# Side-chain swaps in an antibody Fv against histone H1

The binder covered a mostly helical surface of histone H1 from the Bacteroidota/Chlorobiota group. Two helical stretches presented charged and polar side chains around a patch of methionine, threonine and tyrosine, with the C-terminal tail nearby. All structures and binding effects described here were computed, not measured.

Target sequence: MKKSEIELNRYQELLQMVKSFETNFINFYKKGNKSAGVKLRKNMQTIRAYAKSIRFEVQDIRKNKVGIKTKKKNKGQISIFQ

Starting Fv: VH: QVQLQQSDAELVKPGASVKISCKASGYPFTRHHIHWAKQKPEQGLEWIGYIIIAPGWAKYNEKFKGKATLTADKSSSTAYMQLNSLTSEDSAVYFCKREYGDHWGQGTTLTVSS VL: DIQMTQSPASLSVSVGETVTITCRASENIKNALAWYQQKQGKSPQLLVYAADDLADGVPSRFSGSGSGTQYSLKINSLQSEDFGSYYCQHSYTTSRTFGGGTRLEIK

Folding the sequences together gives this model.
Amino acid sequence: MKKSEIELNRYQELLQMVKSFETNFINFYKKGNKSAGVKLRKNMQTIRAYAKSIRFEVQDIRKNKVGIKTKKKNKGQISIFQ
Amino acid sequence: QVQLQQSDAELVKPGASVKISCKASGYPFTRHHIHWAKQKPEQGLEWIGYIIIAPGWAKYNEKFKGKATLTADKSSSTAYMQLNSLTSEDSAVYFCKREYGDHWGQGTTLTVSS
Amino acid sequence: DIQMTQSPASLSVSVGETVTITCRASENIKNALAWYQQKQGKSPQLLVYAADDLADGVPSRFSGSGSGTQYSLKINSLQSEDFGSYYCQHSYTTSRTFGGGTRLEIK
Repeated sequence: MKKSEIELNRYQELLQMVKSFETNFINFYKKGNKSAGVKLRKNMQTIRAYAKSIRFEVQDIRKNKVGIKTKKKNKGQISIFQ
Repeated sequence: QVQLQQSDAELVKPGASVKISCKASGYPFTRHHIHWAKQKPEQGLEWIGYIIIAPGWAKYNEKFKGKATLTADKSSSTAYMQLNSLTSEDSAVYFCKREYGDHWGQGTTLTVSS
Repeated sequence: DIQMTQSPASLSVSVGETVTITCRASENIKNALAWYQQKQGKSPQLLVYAADDLADGVPSRFSGSGSGTQYSLKINSLQSEDFGSYYCQHSYTTSRTFGGGTRLEIK
């Protein structure tokens, strides 16, 4: 996990979340299915909620930058995702 | 201080459904995903999926799609896993785990018996 | 999904011996690998994370190594409390696949 912090886990989670919405996009924009629009708006709320969570996480990590750097000095210290 | 407390063991009949709970304490519940794993007797660990608490969005191991449903109740800081259409193959110990850190629930034993 | 192939499936060894358990990933997981120990009837416990970082409180006789697709857990001078099951798990993607496990038994 610590060395995998440079992995794009949050990026991949967002990507997979957006991919899971594809059918609703197609049904609404290509096929004109009005009920798909309701589902699509809900999908956007899901992204919004997670984006807010990530912004909060990034801010917490920035406030604790010394903890990230101290990983190299103090093996076993919690990384930015521990 | 971080604790994940799972619900008690269950004995159920084939075809039923069960909902296993995982109550979190000692940290802000919406900050960390909750993962679930299955372990049949004398067998290895299988990853079931996780739930991202804030949006309530879950990702599943393909093997468990349709079998497991992951939810969370933010007001009670509790994650849930529902298992449907139970068979003897679902008899196992089920664990919840917080994504960040070494924090596991104690396990919930499910026995599916006729 | 990334498959994790763990070997051996079981070992019968004596106290004091040195043991090596291996995991092979089906693709490069860039050191995003953890090792867990599980005693019978208990939850798994983290031994190693990020391939080679020991978790807090883990004895120094445990060490992790490897990179790319090949990773190992080494237990030097095995103690009686080290018997149990061991699992690798990757965290490189949003999936968290476990290896098949290794049961370590007293010879």

Numbering is sequential along each chain, and binder residues are labelled VH or VL.

Initially, VH Ile52, Pro55 and Trp57 lay across the helices, while VH His33 hydrogen-bonded to target Glu13. VH Arg31 and Glu99 formed salt bridges with target Asp60 and Arg10, respectively. Each mutant was built from and compared with the current lead, the best design up to that point.

## VH glycine 101 to alanine

Swapping VH glycine 101 to alanine left computed binding about the same. The added methyl group turned a glancing contact between CDR-H3 and target Gln82 into packing, but the pose shifted and VH Lys59 lost its hydrogen bond to target Gln16. The effects may have cancelled, and the starting design remained the current lead.

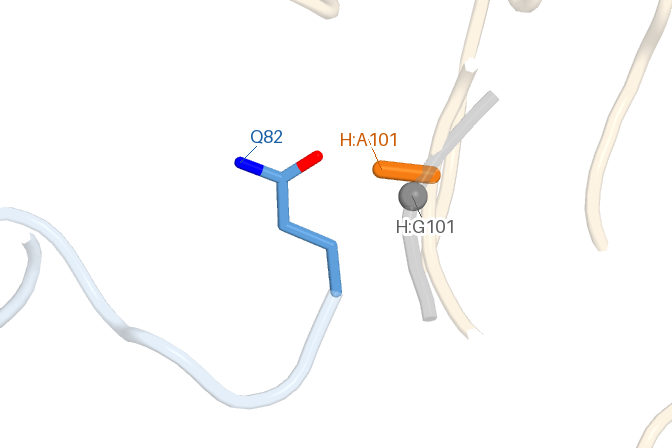
VH glycine 101 to alanine beside target Gln82, with the old residue gray, the new orange and the target blue. Each close-up shows one of several predicted models, with close polar atoms joined by dashes; the discussion ignores those that don't recur across predictions.

## VL leucine 54 to valine

Computed binding went up with VL leucine 54 to valine, and this mutant became the current lead. Neither side chain at this CDR-L2 position kept contact with the target, so the benefit was presumably indirect. The pose moved, and VH Tyr100 settled against target Val66 and Gly67, hydrogen-bonding to the latter's backbone.

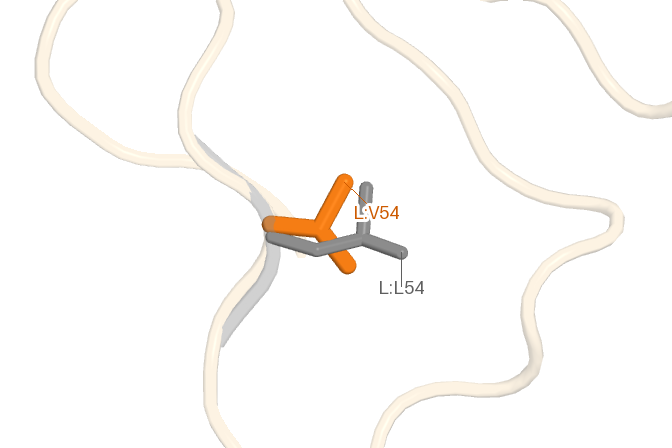
VL leucine 54 to valine, with the old binder overlaid on the new pose and no target residue near enough to draw.

## VL aspartate 52 to phenylalanine

Changing VL aspartate 52 to phenylalanine sent computed binding down. In the current lead, this CDR-L2 aspartate formed a salt bridge with target Lys75. The ring rested against target Lys2 instead, and VH Tyr100 lost its new contacts. An acid probably suited these lysine-rich surroundings better, and aspartate was kept.

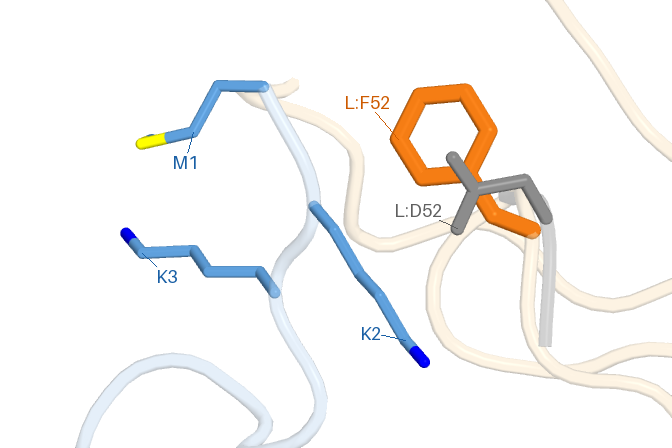
VL aspartate 52 to phenylalanine near target Met1, Lys2 and Lys3, with the old binder overlaid on the new pose.

## VH proline 55 to valine

With VH proline 55 to valine, computed binding went down sharply. Valine preserved this CDR-H2 position's packing against target Thr46 and Tyr50 and added Ala49. Elsewhere, however, VH Arg31, Ile52 and Trp57 lost their packing against target Phe56, Glu13 and Thr46, respectively. Proline restricts the backbone and may have held the loop in a shape that seated the wider interface. It was retained.

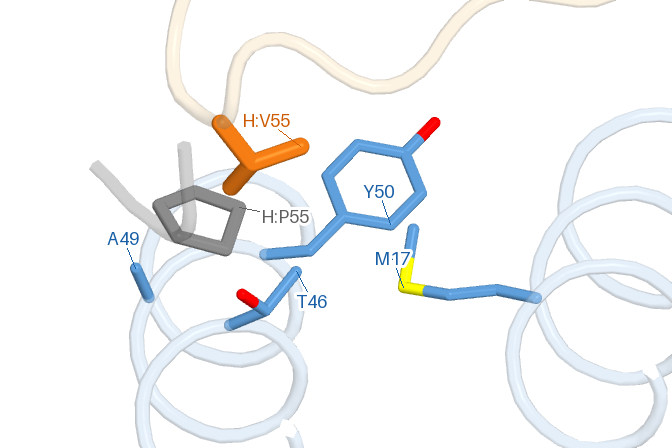
VH proline 55 to valine among target Met17, Thr46, Ala49 and Tyr50.

## VH tyrosine 50 to phenylalanine

The swap of VH tyrosine 50 to phenylalanine raised computed binding and was carried forward. Removing the hydroxyl cost this CDR-H2 residue its hydrogen bond to target Glu13, which the ring now only grazed. In the shifted pose, VH Trp57 gained a hydrogen bond to target Ser20, possibly outweighing that loss. VH Tyr100 also left target Val66 and Gly67, suggesting that those contacts were dispensable.

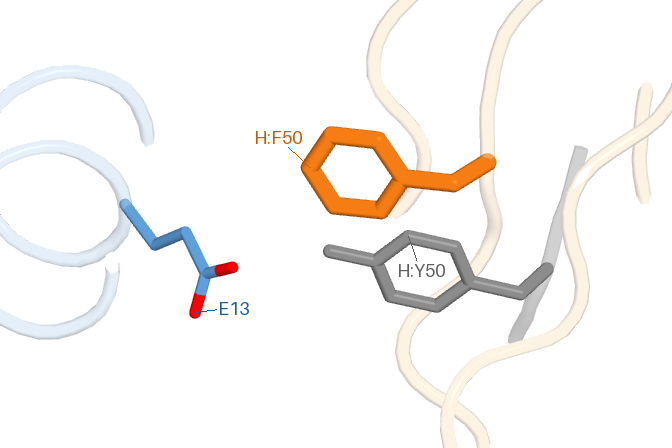
VH tyrosine 50 to phenylalanine beside target Glu13.

## VH phenylalanine 50 to arginine

Computed binding fell steeply on changing VH phenylalanine 50 to arginine. A positive charge might have paired with nearby target Glu13, but the mutant could not be placed reliably on the target, leaving no contacts to explain the fall. Phenylalanine stayed.

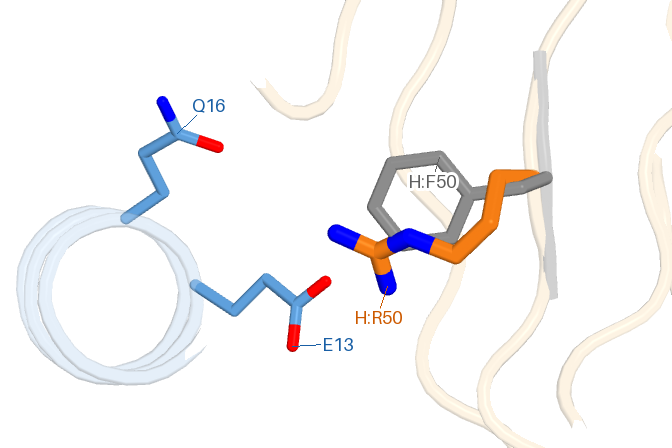
VH phenylalanine 50 to arginine, overlaid on the earlier design's pose near target Glu13 and Gln16.

## VL tyrosine 49 to threonine

Changing VL tyrosine 49 to threonine made little difference to computed binding. The framework tyrosine had rested against target Gln82, whereas the shorter threonine made no lasting contact in the shifted pose. That packing apparently contributed little, and the current lead stood.

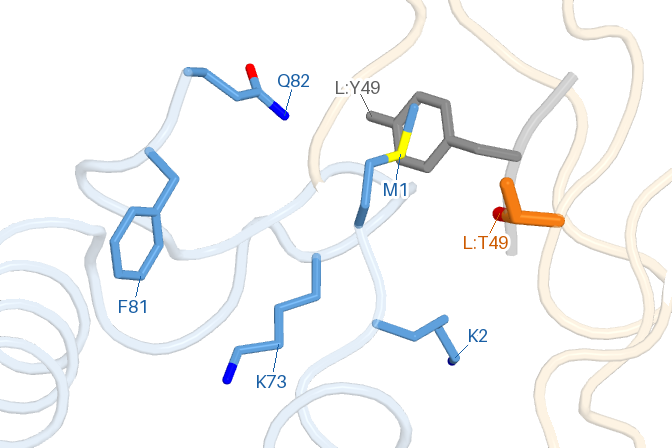
VL tyrosine 49 to threonine with target Met1, Lys2, Lys73, Phe81 and Gln82.

## VL aspartate 56 to asparagine

Computed binding held steady with VL aspartate 56 to asparagine. Although the pose moved, neither residue at this CDR-L2 position consistently reached the target, which may explain why removing the charge mattered so little. The swap was not kept.

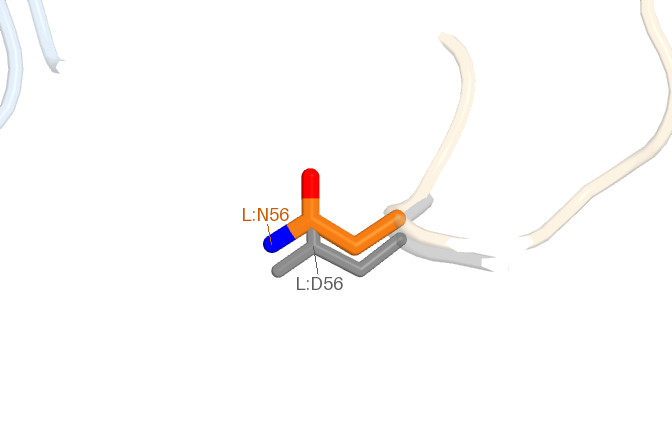
VL aspartate 56 to asparagine, with the old binder overlaid on the new pose and no target residue within drawing range.

## VH phenylalanine 50 to tyrosine and VH tyrosine 100 to arginine

Combining VH phenylalanine 50 to tyrosine with VH tyrosine 100 to arginine drove computed binding far down. The restored tyrosine packed against target Glu13, while position 100 in CDR-H3 traded packing against target Gln82 for a salt bridge with Glu57. The pose shifted, bringing VH Lys97 and VL Gln89 against target Phe81.

Undoing the earlier gain at VH position 50 probably contributed, but this mutant could not reveal the arginine's share. Neither swap was kept.

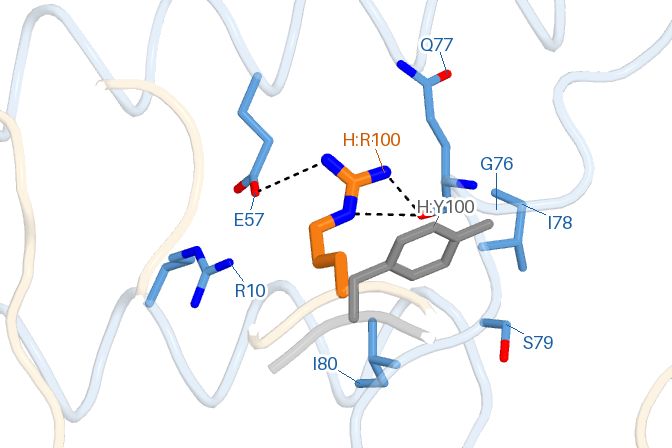
VH tyrosine 100 to arginine with target Arg10, Glu57 and Gly76 through Ile80.

## VL tyrosine 92 to histidine

After the swap of VL tyrosine 92 to histidine, computed binding was essentially unchanged. The CDR-L3 tyrosine had only brushed target Asn9, and histidine formed a hydrogen bond to target Glu7. Such bonds replace bonds to water and often bring little net gain, as may have happened here. The current lead kept tyrosine.

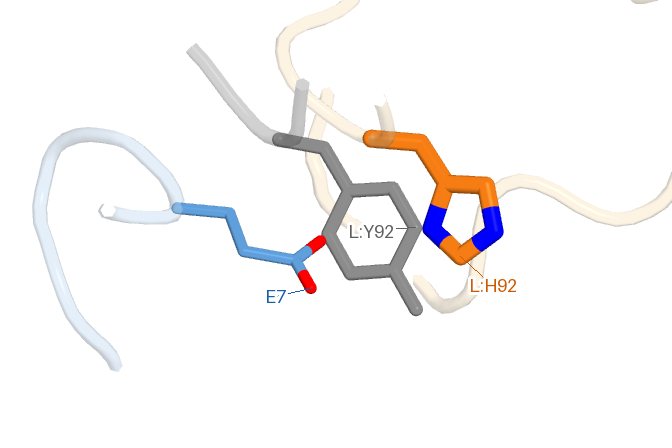
VL tyrosine 92 to histidine beside target Glu7.

## VL valine 54 to threonine

Swapping VL valine 54 to threonine left computed binding level. Neither residue engaged the target steadily. Both branch at the beta carbon and are similar in size, so shape may have mattered more than polarity here. Valine remained.

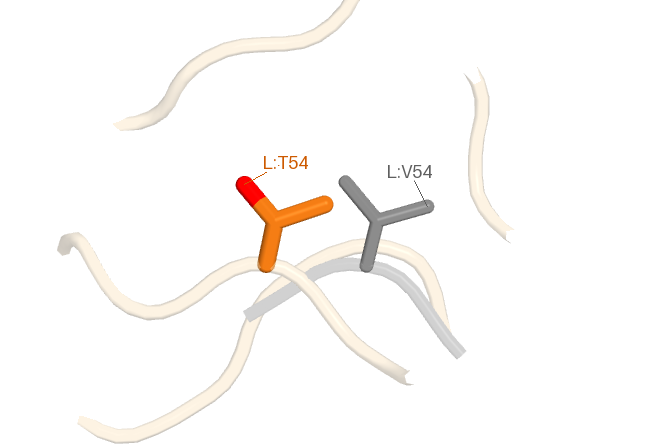
VL valine 54 to threonine, with no target residue close enough to show.

## VH tryptophan 57 to valine

Computed binding went down greatly with VH tryptophan 57 to valine. The CDR-H2 indole had spanned target Gln16, Met17 and Thr46 and hydrogen-bonded to Ser20. The mutant gave no trustworthy pose, plausibly because valine offered neither that broad surface nor a side-chain hydrogen-bond donor. Tryptophan was retained.

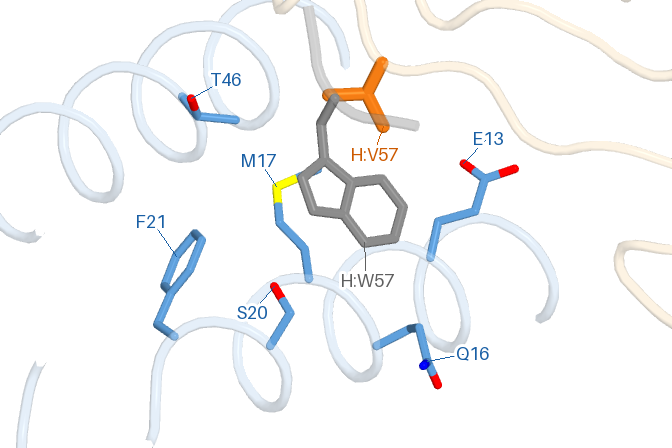
VH tryptophan 57 to valine among target Glu13, Gln16, Met17, Ser20, Phe21 and Thr46.

## VH histidine 33 to asparagine and VL tyrosine 92 to serine

Together, VH histidine 33 to asparagine and VL tyrosine 92 to serine sent computed binding up, and both entered the current lead. The CDR-H1 histidine had hydrogen-bonded to target Arg10 and Glu13 and packed against target Glu13 and Tyr50. Asparagine kept only the bond to Glu13, while serine gave up the VL tyrosine's faint contact with target Asn9.

As the pose adjusted, VH Trp57 packed against target Ser20 and VH Tyr100 hydrogen-bonded to target Asn9, although VL Thr94 lost its hydrogen bond to target Gln16. Smaller side chains may have let the other residues settle better, but neither swap could be credited alone.

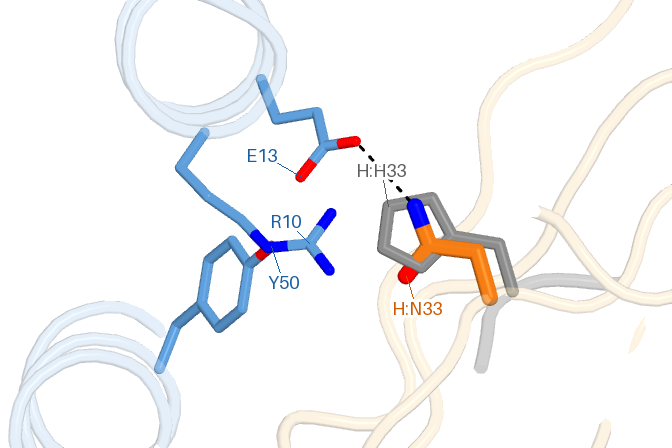
VH histidine 33 to asparagine with target Arg10, Glu13 and Tyr50.

## VH phenylalanine 50 to tyrosine and VH proline 55 to valine

Pairing VH phenylalanine 50 to tyrosine with VH proline 55 to valine brought a large drop in computed binding. Tyrosine packed against target Glu13, which phenylalanine no longer steadily touched, and valine again added target Ala49. Meanwhile, VH Trp57 came away from target Thr46, VH Tyr100 lost its bond to target Asn9, and VL Thr94 stopped packing against target Gln16. Each residue had already been the poorer choice on its own, so both probably contributed. Neither was adopted.

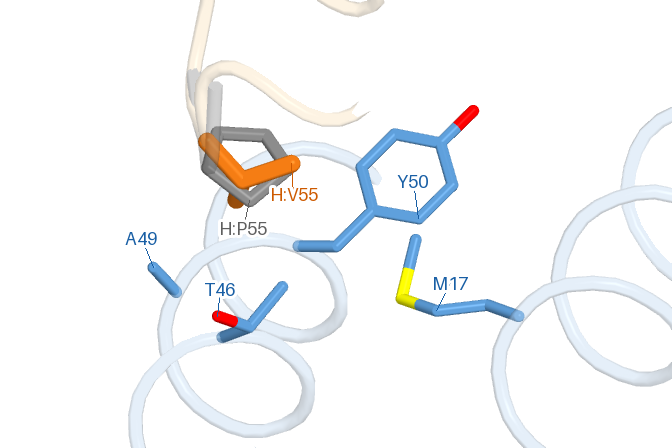
VH proline 55 to valine in the double mutant, with target Met17, Thr46, Ala49 and Tyr50.

## VH proline 55 to leucine and VL tyrosine 49 to serine

When VH proline 55 to leucine accompanied VL tyrosine 49 to serine, computed binding went far down. Proline had lain against target Thr46 and Tyr50, and the VL tyrosine against target Gln82, but the mutant's pose was too uncertain to interpret. Earlier single swaps made the loss of proline the likelier cause, without proving it. The current lead was unchanged.

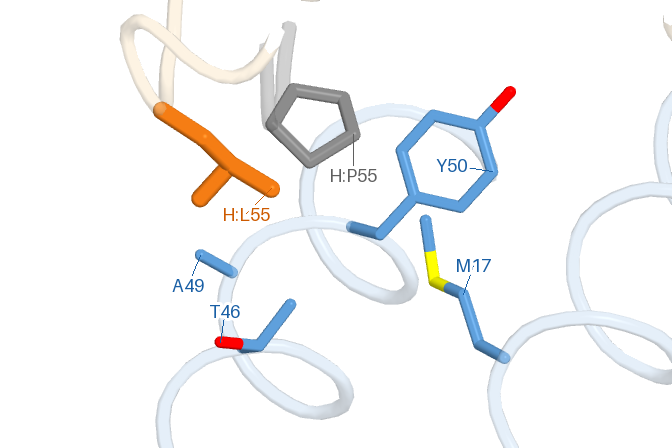
VH proline 55 to leucine with target Met17, Thr46, Ala49 and Tyr50.

## VH tyrosine 100 to arginine

On its own, VH tyrosine 100 to arginine left computed binding roughly where it was. Tyrosine had hydrogen-bonded to target Asn9 and packed against Ile78 and Ile80. In a shifted pose, arginine lay along target Ser79 and Ile80 and formed a salt bridge with Glu57, but also approached the positive charge of target Arg10. Gains and penalties may have balanced, and tyrosine stayed.

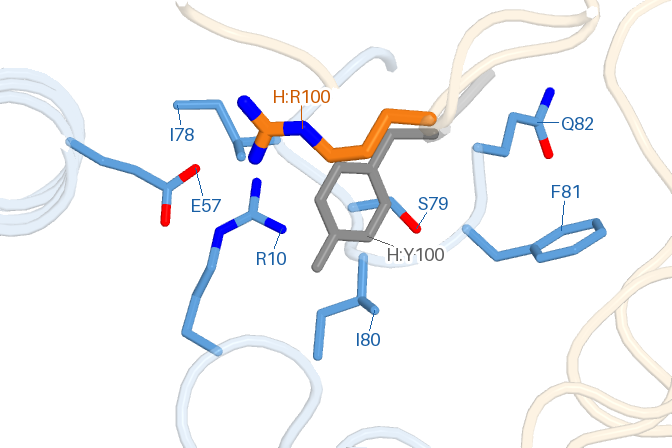
VH tyrosine 100 to arginine with target Arg10, Glu57 and Ile78 through Gln82.

## The final design and what the predictions favored

The best design combined VL leucine 54 to valine, VH tyrosine 50 to phenylalanine, VH histidine 33 to asparagine and VL tyrosine 92 to serine. Its computed binding was far above that of the starting Fv, and its interface was predicted with confidence.

Final Fv: VH: QVQLQQSDAELVKPGASVKISCKASGYPFTRHNIHWAKQKPEQGLEWIGFIIIAPGWAKYNEKFKGKATLTADKSSSTAYMQLNSLTSEDSAVYFCKREYGDHWGQGTTLTVSS VL: DIQMTQSPASLSVSVGETVTITCRASENIKNALAWYQQKQGKSPQLLVYAADDVADGVPSRFSGSGSGTQYSLKINSLQSEDFGSYYCQHSSTTSRTFGGGTRLEIK

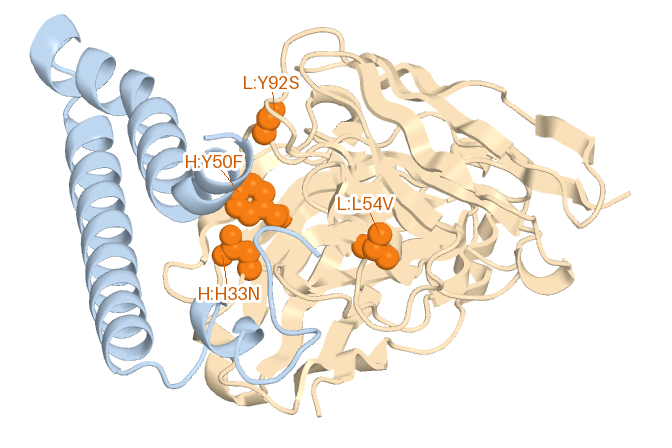
The final complex, with the target pale blue, the binder pale orange and side chains that differ from the start as orange spheres.

Above all, the predictions favored a CDR-H2 that fitted the helices: rigid proline at VH 55 against target Thr46 and Tyr50, and a broad, hydrogen-bonding tryptophan at VH 57 across target Gln16, Met17, Ser20 and Thr46. Nearby, VH 50 did best as a nonpolar aromatic. Compact polar residues at VH 33 and VL 92 were favored as a pair, as was a small beta-branched residue at VL 54, outside the contact surface.

Around this core, VH Ile52 packed against target Glu13 and Tyr50, and VL Thr94 against target Gln12, Glu13 and Gln16. VH Arg31, VH Glu99 and VL Asp53 complemented the charges of target Asp60, Arg10 and Lys3, respectively, though none of these supporting positions was varied. Contacts with the tail were more forgiving, tolerating arginine at VH 100 and threonine at VL 49.

The predictions argued against replacing VH Pro55 with branched aliphatic residues, shrinking VH Trp57, placing tyrosine or arginine at VH 50, or exchanging VL Asp52 for phenylalanine. An added contact at the swapped residue was a poor guide to computed binding, since the gains came with new contacts elsewhere in the interface.